Redesigning a minibinder against a Desulfovibrionaceae histidine kinase

The target is a histidine kinase from Desulfovibrionaceae, possibly just one domain of it.

Target sequence: MTHDARQRALFFLLGDHRLTPAEAAEALTVASTVLDKGLARLLEAADTANAPLCAETAHSLKGNLLNLGLPELAQTAQYATDTARQGRLDDVRAAGQTLALALSPLLPRH

Starting minibinder: MSDEVIRRLAEKAERVIRENPDIVSINQSVEAAKRVIEDEYPDLSDGRALRIAGRVLEHLLESEAGDVFGDTPEEMLRIKFRALLNVPD

The two are predicted to dock like this:
Amino acid sequence: MTHDARQRALFFLLGDHRLTPAEAAEALTVASTVLDKGLARLLEAADTANAPLCAETAHSLKGNLLNLGLPELAQTAQYATDTARQGRLDDVRAAGQTLALALSPLLPRH
Amino acid sequence: MSDEVIRRLAEKAERVIRENPDIVSINQSVEAAKRVIEDEYPDLSDGRALRIAGRVLEHLLESEAGDVFGDTPEEMLRIKFRALLNVPD
């Protein structure tokens, strides 16, 4: 059975974090909001050529993705961080779009 | 464990977390606090060390030093730290 990012995050919160189902549901709601805002900020910062904000935001996304047990996506966020520090903002935007697509099951609107 | 001991352990945990930029996730912060506690109280069970870590990290979150947790959402931190308080010995 294939598990999307939301299902993987839920299993990680229940297992690794040892949360109850109610606590895990609450944590997913918080994470959904934070990821949505972080992705929007990353893409806006890339669009406005704000490389320091791109790096800061991508680094924050990495931490939040690790908290949800999504290490492959955290590596994409790390790539975005490194790429932003090199000033390669088109590549940061592409990484942010990749993250948004993969995280869609966790986001408030798909 | 007394409030004074919790406060002192929180100061140590804060220092470890601030001095280690590789600590970016909740579980990494929990392990840092747990190690600080186990170094000072080596006879604690794993569960008791985690319960004390929960109290230490809640204290840190509510203090002026709560920014040590970076951009991790405060509510997610509270959920995790409160859950630690229920870990059995």

Every structure and binding outcome below comes from computation, and none has been measured.

Round 1. The first replacement is Asp71Glu, in a binder loop where the aspartate hydrogen-bonds to the target's Ser60 and rests against it. The change is predicted to impair binding severely, so the starting design remains the current lead. The variant has no reliable placement on the target. Glutamate keeps the negative charge but adds a methylene group, which suggests that the reach of the side chain matters here.

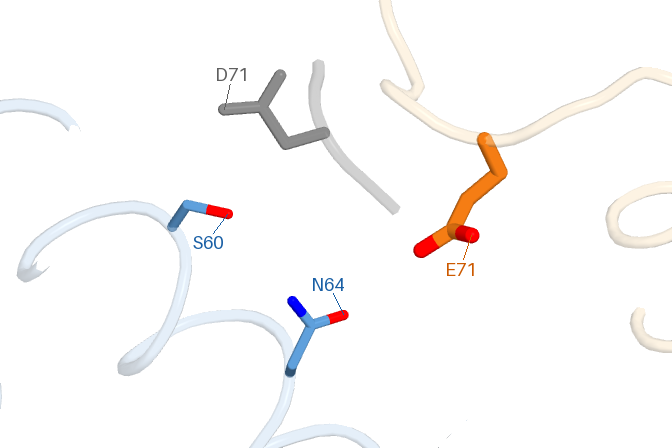
Asp71Glu, laid onto the lead's pose near target Ser60 and Asn64, with the old side chain in gray, the new one in orange and target residues in blue. Throughout, dashed lines are the polar contacts of just the one model drawn; only those that persist from model to model count as bonds in the text.

Round 2. Met76Thr alters helix 5 of the binder, where the methionine only grazes the target's Leu13, Asn67 and Leu68. This variant is expected to be a much weaker binder and is dropped. No dependable complex emerges, which such light contacts do little to explain. Threonine is short, branched and less suited to a helix, so it may fail to fill the space or support the local structure as methionine does.

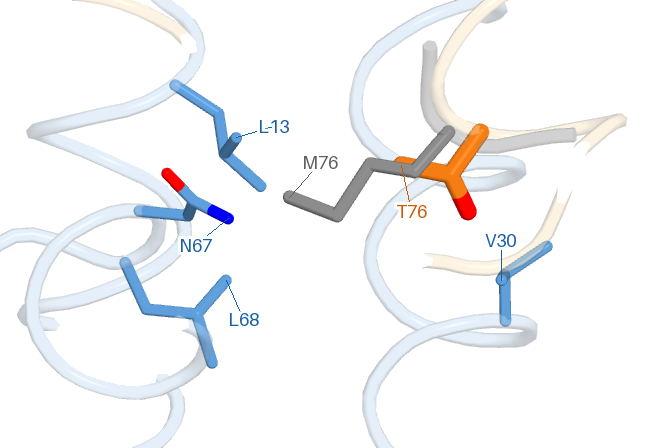
Met76Thr, laid onto the lead's pose, with target Leu13, Val30, Asn67 and Leu68.

Round 3. Also in helix 5, Lys80Arg replaces a lysine that lies against the target's His17 and hydrogen-bonds to its backbone. The replacement is computed to be favorable, and this design becomes the current lead. Arginine makes the same kinds of contact, so the contacts alone do not account for the gain. Its flat guanidinium group may simply fit against the histidine a little better than lysine's amine.

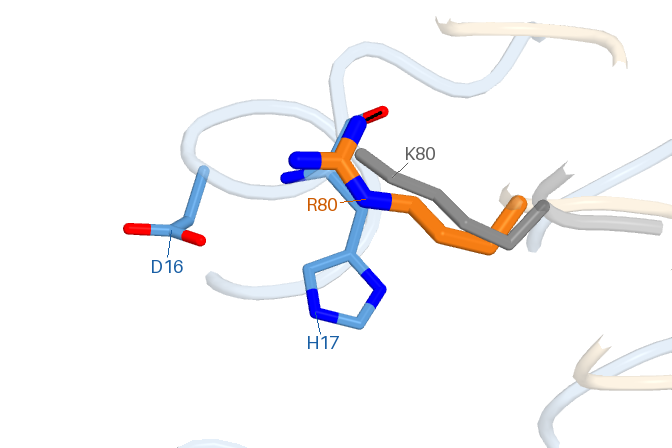
Lys80Arg beside target Asp16 and His17.

Round 4. Asp71Gly removes the binder side chain that touches the target's Ser60 and forms a hydrogen bond with it. Binding is predicted to diminish sharply, and the lead keeps its aspartate. The model cannot settle on a position for the variant. Glycine has no side chain to offer the serine and also makes a loop more flexible, and either effect could contribute.

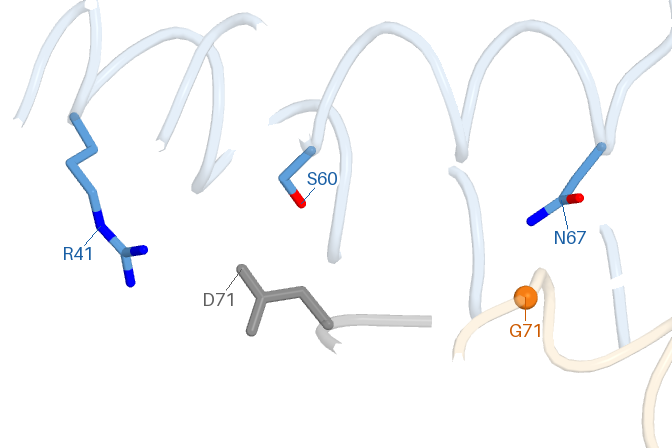
Asp71Gly, laid onto the lead's pose, with target Arg41, Ser60 and Asn67.

Round 5. Glu75Asn changes a helix 5 residue that leans on the target's Glu26 and Val30, with its negative charge close to that of Glu26. The result is computed to be highly unfavorable, and the lead is unchanged. The variant lacks a trustworthy pose even though a likely repulsion has been removed. Glutamate's longer stem may be needed to cover Val30, and asparagine is also a poorer helix former.

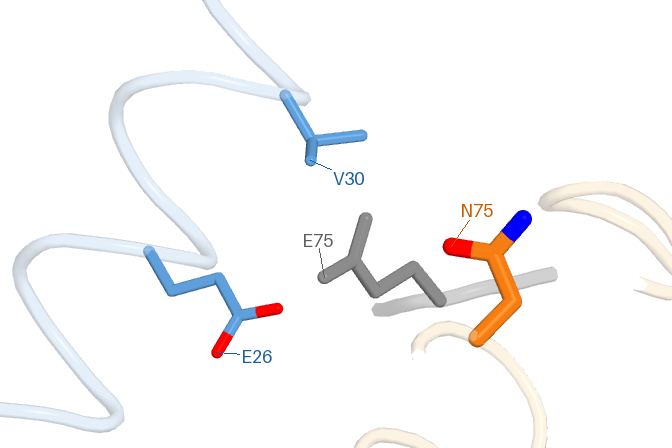
Glu75Asn, laid onto the lead's pose, facing target Glu26 and Val30.

Round 6. Met76Glu puts a charge at a binder position that, in the current lead, sits against the target's Ala27 and Ala31. A far weaker binder is expected, so methionine stays. The binder shifts on the target, and Glu76 now packs against and hydrogen-bonds to target Tyr79, forms a salt bridge with Arg88 and comes near the like-charged Asp91. Meanwhile, binder Asn27 loses its hydrogen bond to target Asp16, binder Asp71 no longer rests on Ser60, and binder Ile79 leaves Glu23. A carboxylate is probably ill suited to the nonpolar alanine patch, and its new polar contacts do not appear to make up for the disruption.

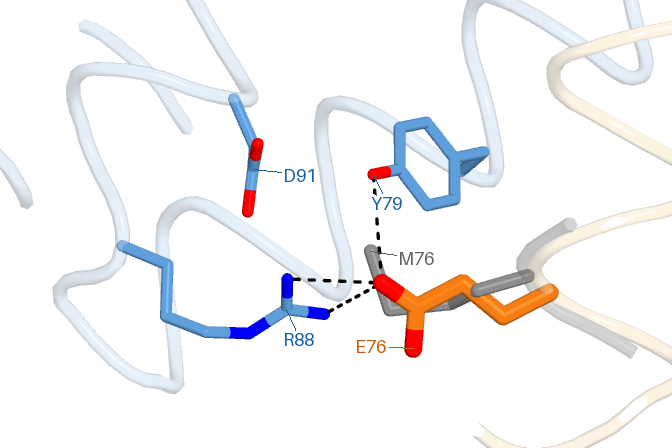
Met76Glu, with the old binder laid onto the variant's pose, near target Tyr79, Arg88 and Asp91.

Round 7. Two replacements come together, Ile26Arg and Arg80Lys. In helix 2 of the binder, Ile26 packs against the target's Asn67 and makes a backbone hydrogen bond to it, while Arg80 holds the contacts with target His17. The pair is predicted to impair binding greatly and is discarded. No convincing pose is found. Because Lys80 restores the original residue, this variant is the starting design with only Ile26Arg added. That points to Arg26 as the main problem, perhaps because a long, charged side chain cannot fit where the compact isoleucine sits.

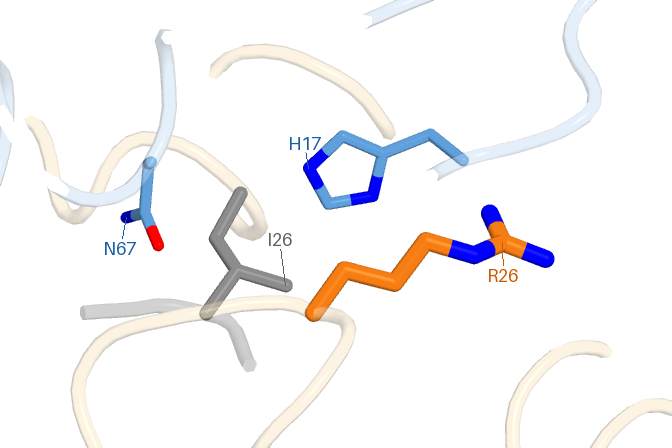
Ile26Arg next to target His17 and Asn67.

Round 8. Ile26Leu exchanges the binder's isoleucine, which contacts target Asn67 through both packing and a backbone hydrogen bond, for its isomer. This is predicted to diminish binding, and isoleucine is retained. Leu26 keeps the hydrogen bond but loses the packing. Nearby, binder Val24 comes away from target His59 and Gly63, and binder Ser25 from Leu66, although binder Ile79 gains contact with target Ala27. The two isomers are similarly hydrophobic, so the position of the branch is the likely difference.

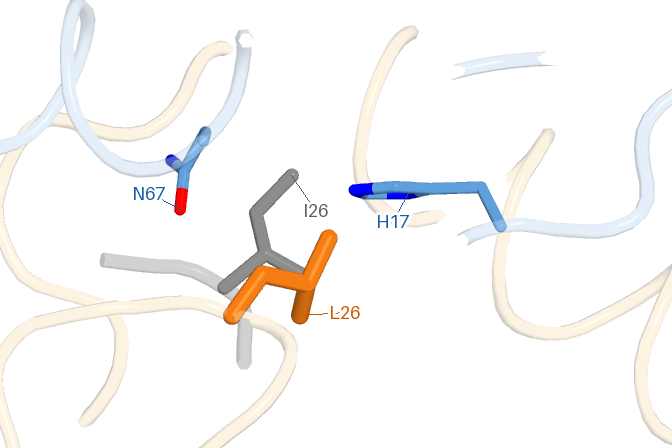
Ile26Leu with target His17 and Asn67.

Round 9. Asn27Leu, in helix 2 of the binder, replaces an asparagine that hydrogen-bonds to the target's Asp16. The replacement is computed to be strongly unfavorable, and the lead stands. The variant cannot be placed on the target with any confidence. Leucine has no polar group to offer the aspartate, and in this lead the binder may depend on that hydrogen bond to hold its position.

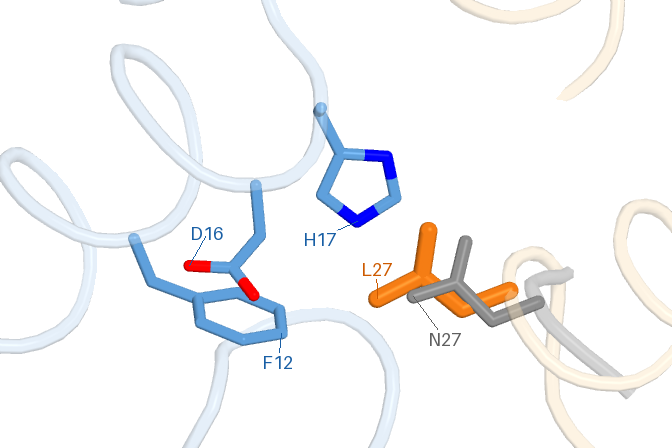
Asn27Leu opposite target Phe12, Asp16 and His17.

Round 10. Ser25Thr adds a methyl group to a binder loop residue that rests on the target's Leu66. It is predicted to improve binding, giving a new current lead that carries Thr25 and Arg80. The threonine itself only brushes Leu66 and Asn67 in this model, but the surrounding contacts change. Binder Ile26 now reaches target His17, Met76 reaches Val30, and Ile79 reaches Ala27. In exchange, binder Val24 leaves His59 and Gly63, and binder Asn27 gives up its hydrogen bond to Asp16. The branched side chain may adjust the loop so that hydrophobic residues elsewhere seat more fully.

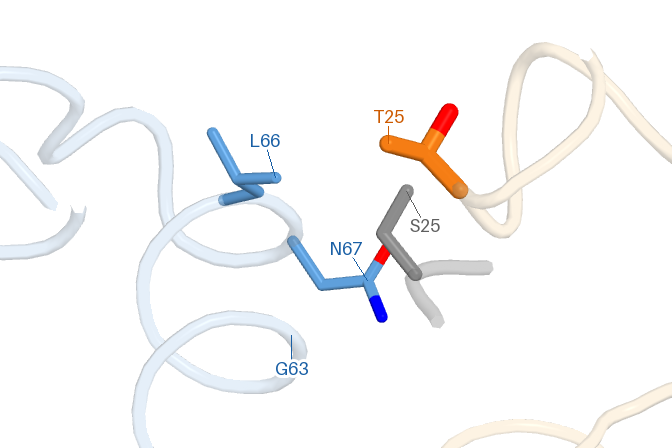
Ser25Thr near target Gly63, Leu66 and Asn67.

Round 11. Asn27Leu returns, now paired with Arg80Ala. In the current lead, binder Asn27 has only faint contact with the target's Phe12, Asp16 and His17, while Arg80 still lies on His17 and bonds to its backbone. Together the replacements are predicted to boost binding, and both join Thr25 in the new lead. Leu27 packs against all three of those target residues, whereas Ala80 just skims His17 and Leu19. Unlike in round 9, the asparagine has no hydrogen bond to lose, which may leave leucine free to benefit from the aromatic surfaces. Removing the arginine could also make room around His17. Neither replacement is tested alone in this background, so the gain belongs to the pair.

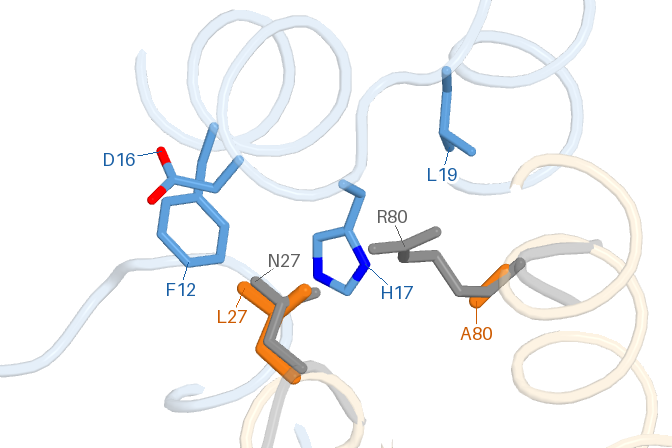
Asn27Leu and Arg80Ala, with target Phe12, Asp16, His17 and Leu19.

Round 12. Leu27Ser is combined with Glu75Lys. Beforehand, binder Leu27 covers the target's Phe12, Asp16 and His17, and binder Glu75 rests on Val30. The double variant is expected to be a much weaker binder, and neither replacement is kept. Ser27 makes only glancing contact with Asp16 and His17, Lys75 still lies on Val30, and binder Thr72 gains a hydrogen bond to target Asn67. The lost leucine packing is a plausible cause, but its effect cannot be separated from that of the charge reversal at position 75.

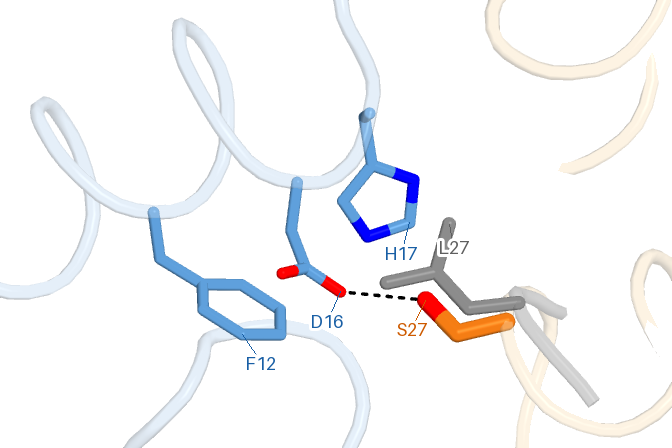
Leu27Ser beside target Phe12, Asp16 and His17.

Round 13. Asp71His revisits the binder loop, where the aspartate now rests against target Ser60 without a hydrogen bond. The prediction is that histidine impairs binding heavily, so Asp71 remains. Once again, there is no credible pose. A longer acid, glycine and now a ring have all fared badly, which suggests that aspartate's particular size and polarity matter, possibly for the shape of the loop as well as for touching the serine.

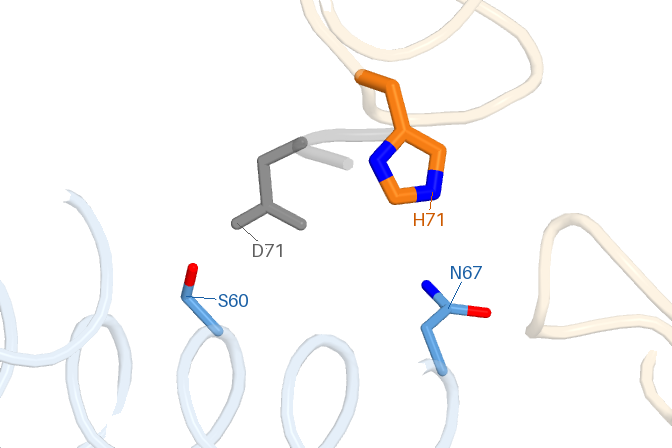
Asp71His, laid onto the lead's pose, with target Ser60 and Asn67.

Round 14. Val87Glu lies in the loop at the binder's C-terminal end, where valine is only just in contact with the target's Arg18. Predicted binding is essentially unchanged, and the lead keeps valine. Glu87 does form a salt bridge with Arg18. Such a pair at the edge of an interface competes with water and restrains flexible side chains, which may cancel its benefit.

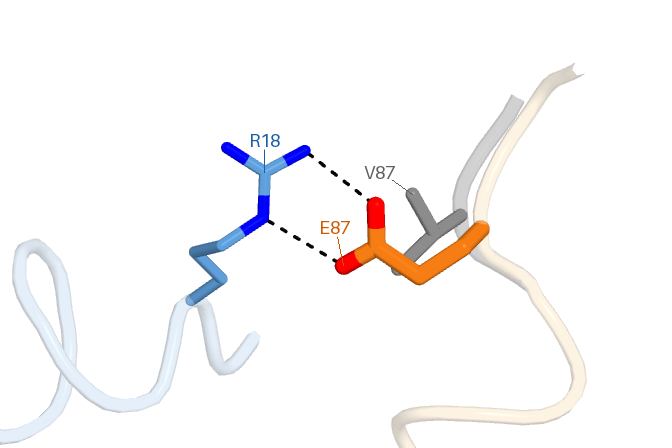
Val87Glu and target Arg18.

Round 15. Ala83His enlarges a helix 5 residue of the binder that lightly touches the target's Arg18, Leu19 and Glu23. The replacement is computed to be about neutral and is not carried forward. His83 packs against Leu19 and Glu23, and it hydrogen-bonds to both Glu23 and the backbone of Arg18. The added contacts would not lead one to expect this result, though the cost of stripping water from these polar groups may offset them.

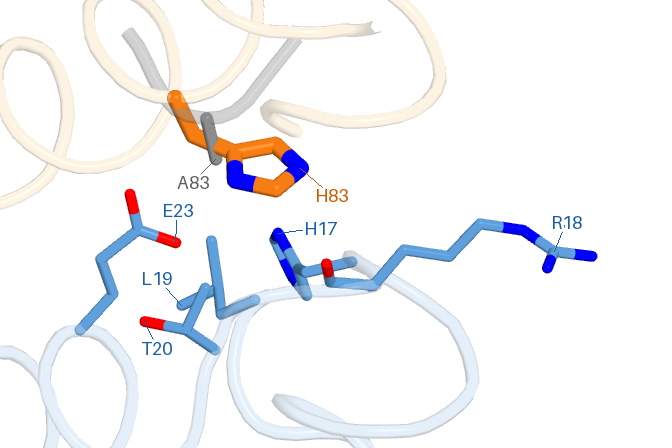
Ala83His among target His17, Arg18, Leu19, Thr20 and Glu23.

Round 16. Pro73Tyr replaces a binder loop proline that sits on the target's Val34. Tyrosine is predicted to diminish binding substantially, and proline is retained. Tyr73 still contacts Val34, but binder Met76 loses its packing against Val30. The larger ring, or the loss of proline's backbone rigidity, may disturb the way the adjoining helix meets the target.

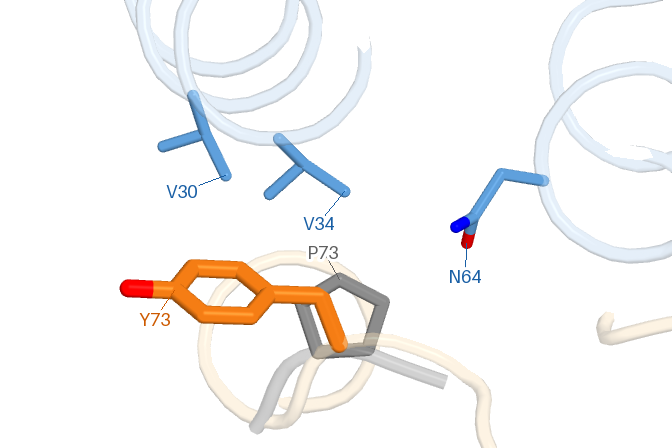
Pro73Tyr near target Val30, Val34 and Asn64.

The best design overall is the lead from round 11, which differs from the start by Ser25Thr, Asn27Leu and Lys80Ala. It is expected to be a far stronger binder than the starting design, and its interface is modelled with confidence.

Final sequence: MSDEVIRRLAEKAERVIRENPDIVTILQSVEAAKRVIEDEYPDLSDGRALRIAGRVLEHLLESEAGDVFGDTPEEMLRIAFRALLNVPD

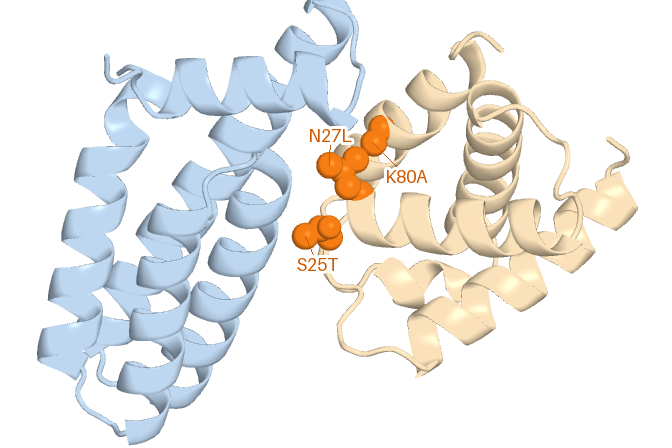
The final complex, with the target in pale blue, the binder in pale orange and the side chains that differ from the start as orange spheres.

For this target, the predictions favor closely fitted, largely nonpolar contacts from two parts of the binder. In the first, Thr25 rests on target Leu66 in the final model, and the beta-branched Ile26 packs against His17 and Asn67 while keeping its backbone hydrogen bond to Asn67. Leu27 covers Phe12, Asp16 and His17, but it is favored only in the company of Thr25 and Ala80, so the three are best kept together.

In the second, the loop calls for the short, acidic Asp71 against target Ser60 and the rigid Pro73 against Val34. Helix 5 supplies Glu75, which lies on Val30, and two hydrophobic side chains: Met76 on target Ala27, Val30 and Ala31, and Ile79 on Leu19, Glu26 and Ala27. Position 79 is never varied, so its role rests on contacts alone.

The predictions argue against glutamate, glycine or histidine at binder position 71, tyrosine at 73, asparagine at 75, a short polar or acidic residue at 76, and leucine or arginine at 26. Extra polar contacts from positions 83 and 87 bring no clear predicted gain, so preserving the fit of the main contacts appears to matter more than adding bonds around the rim.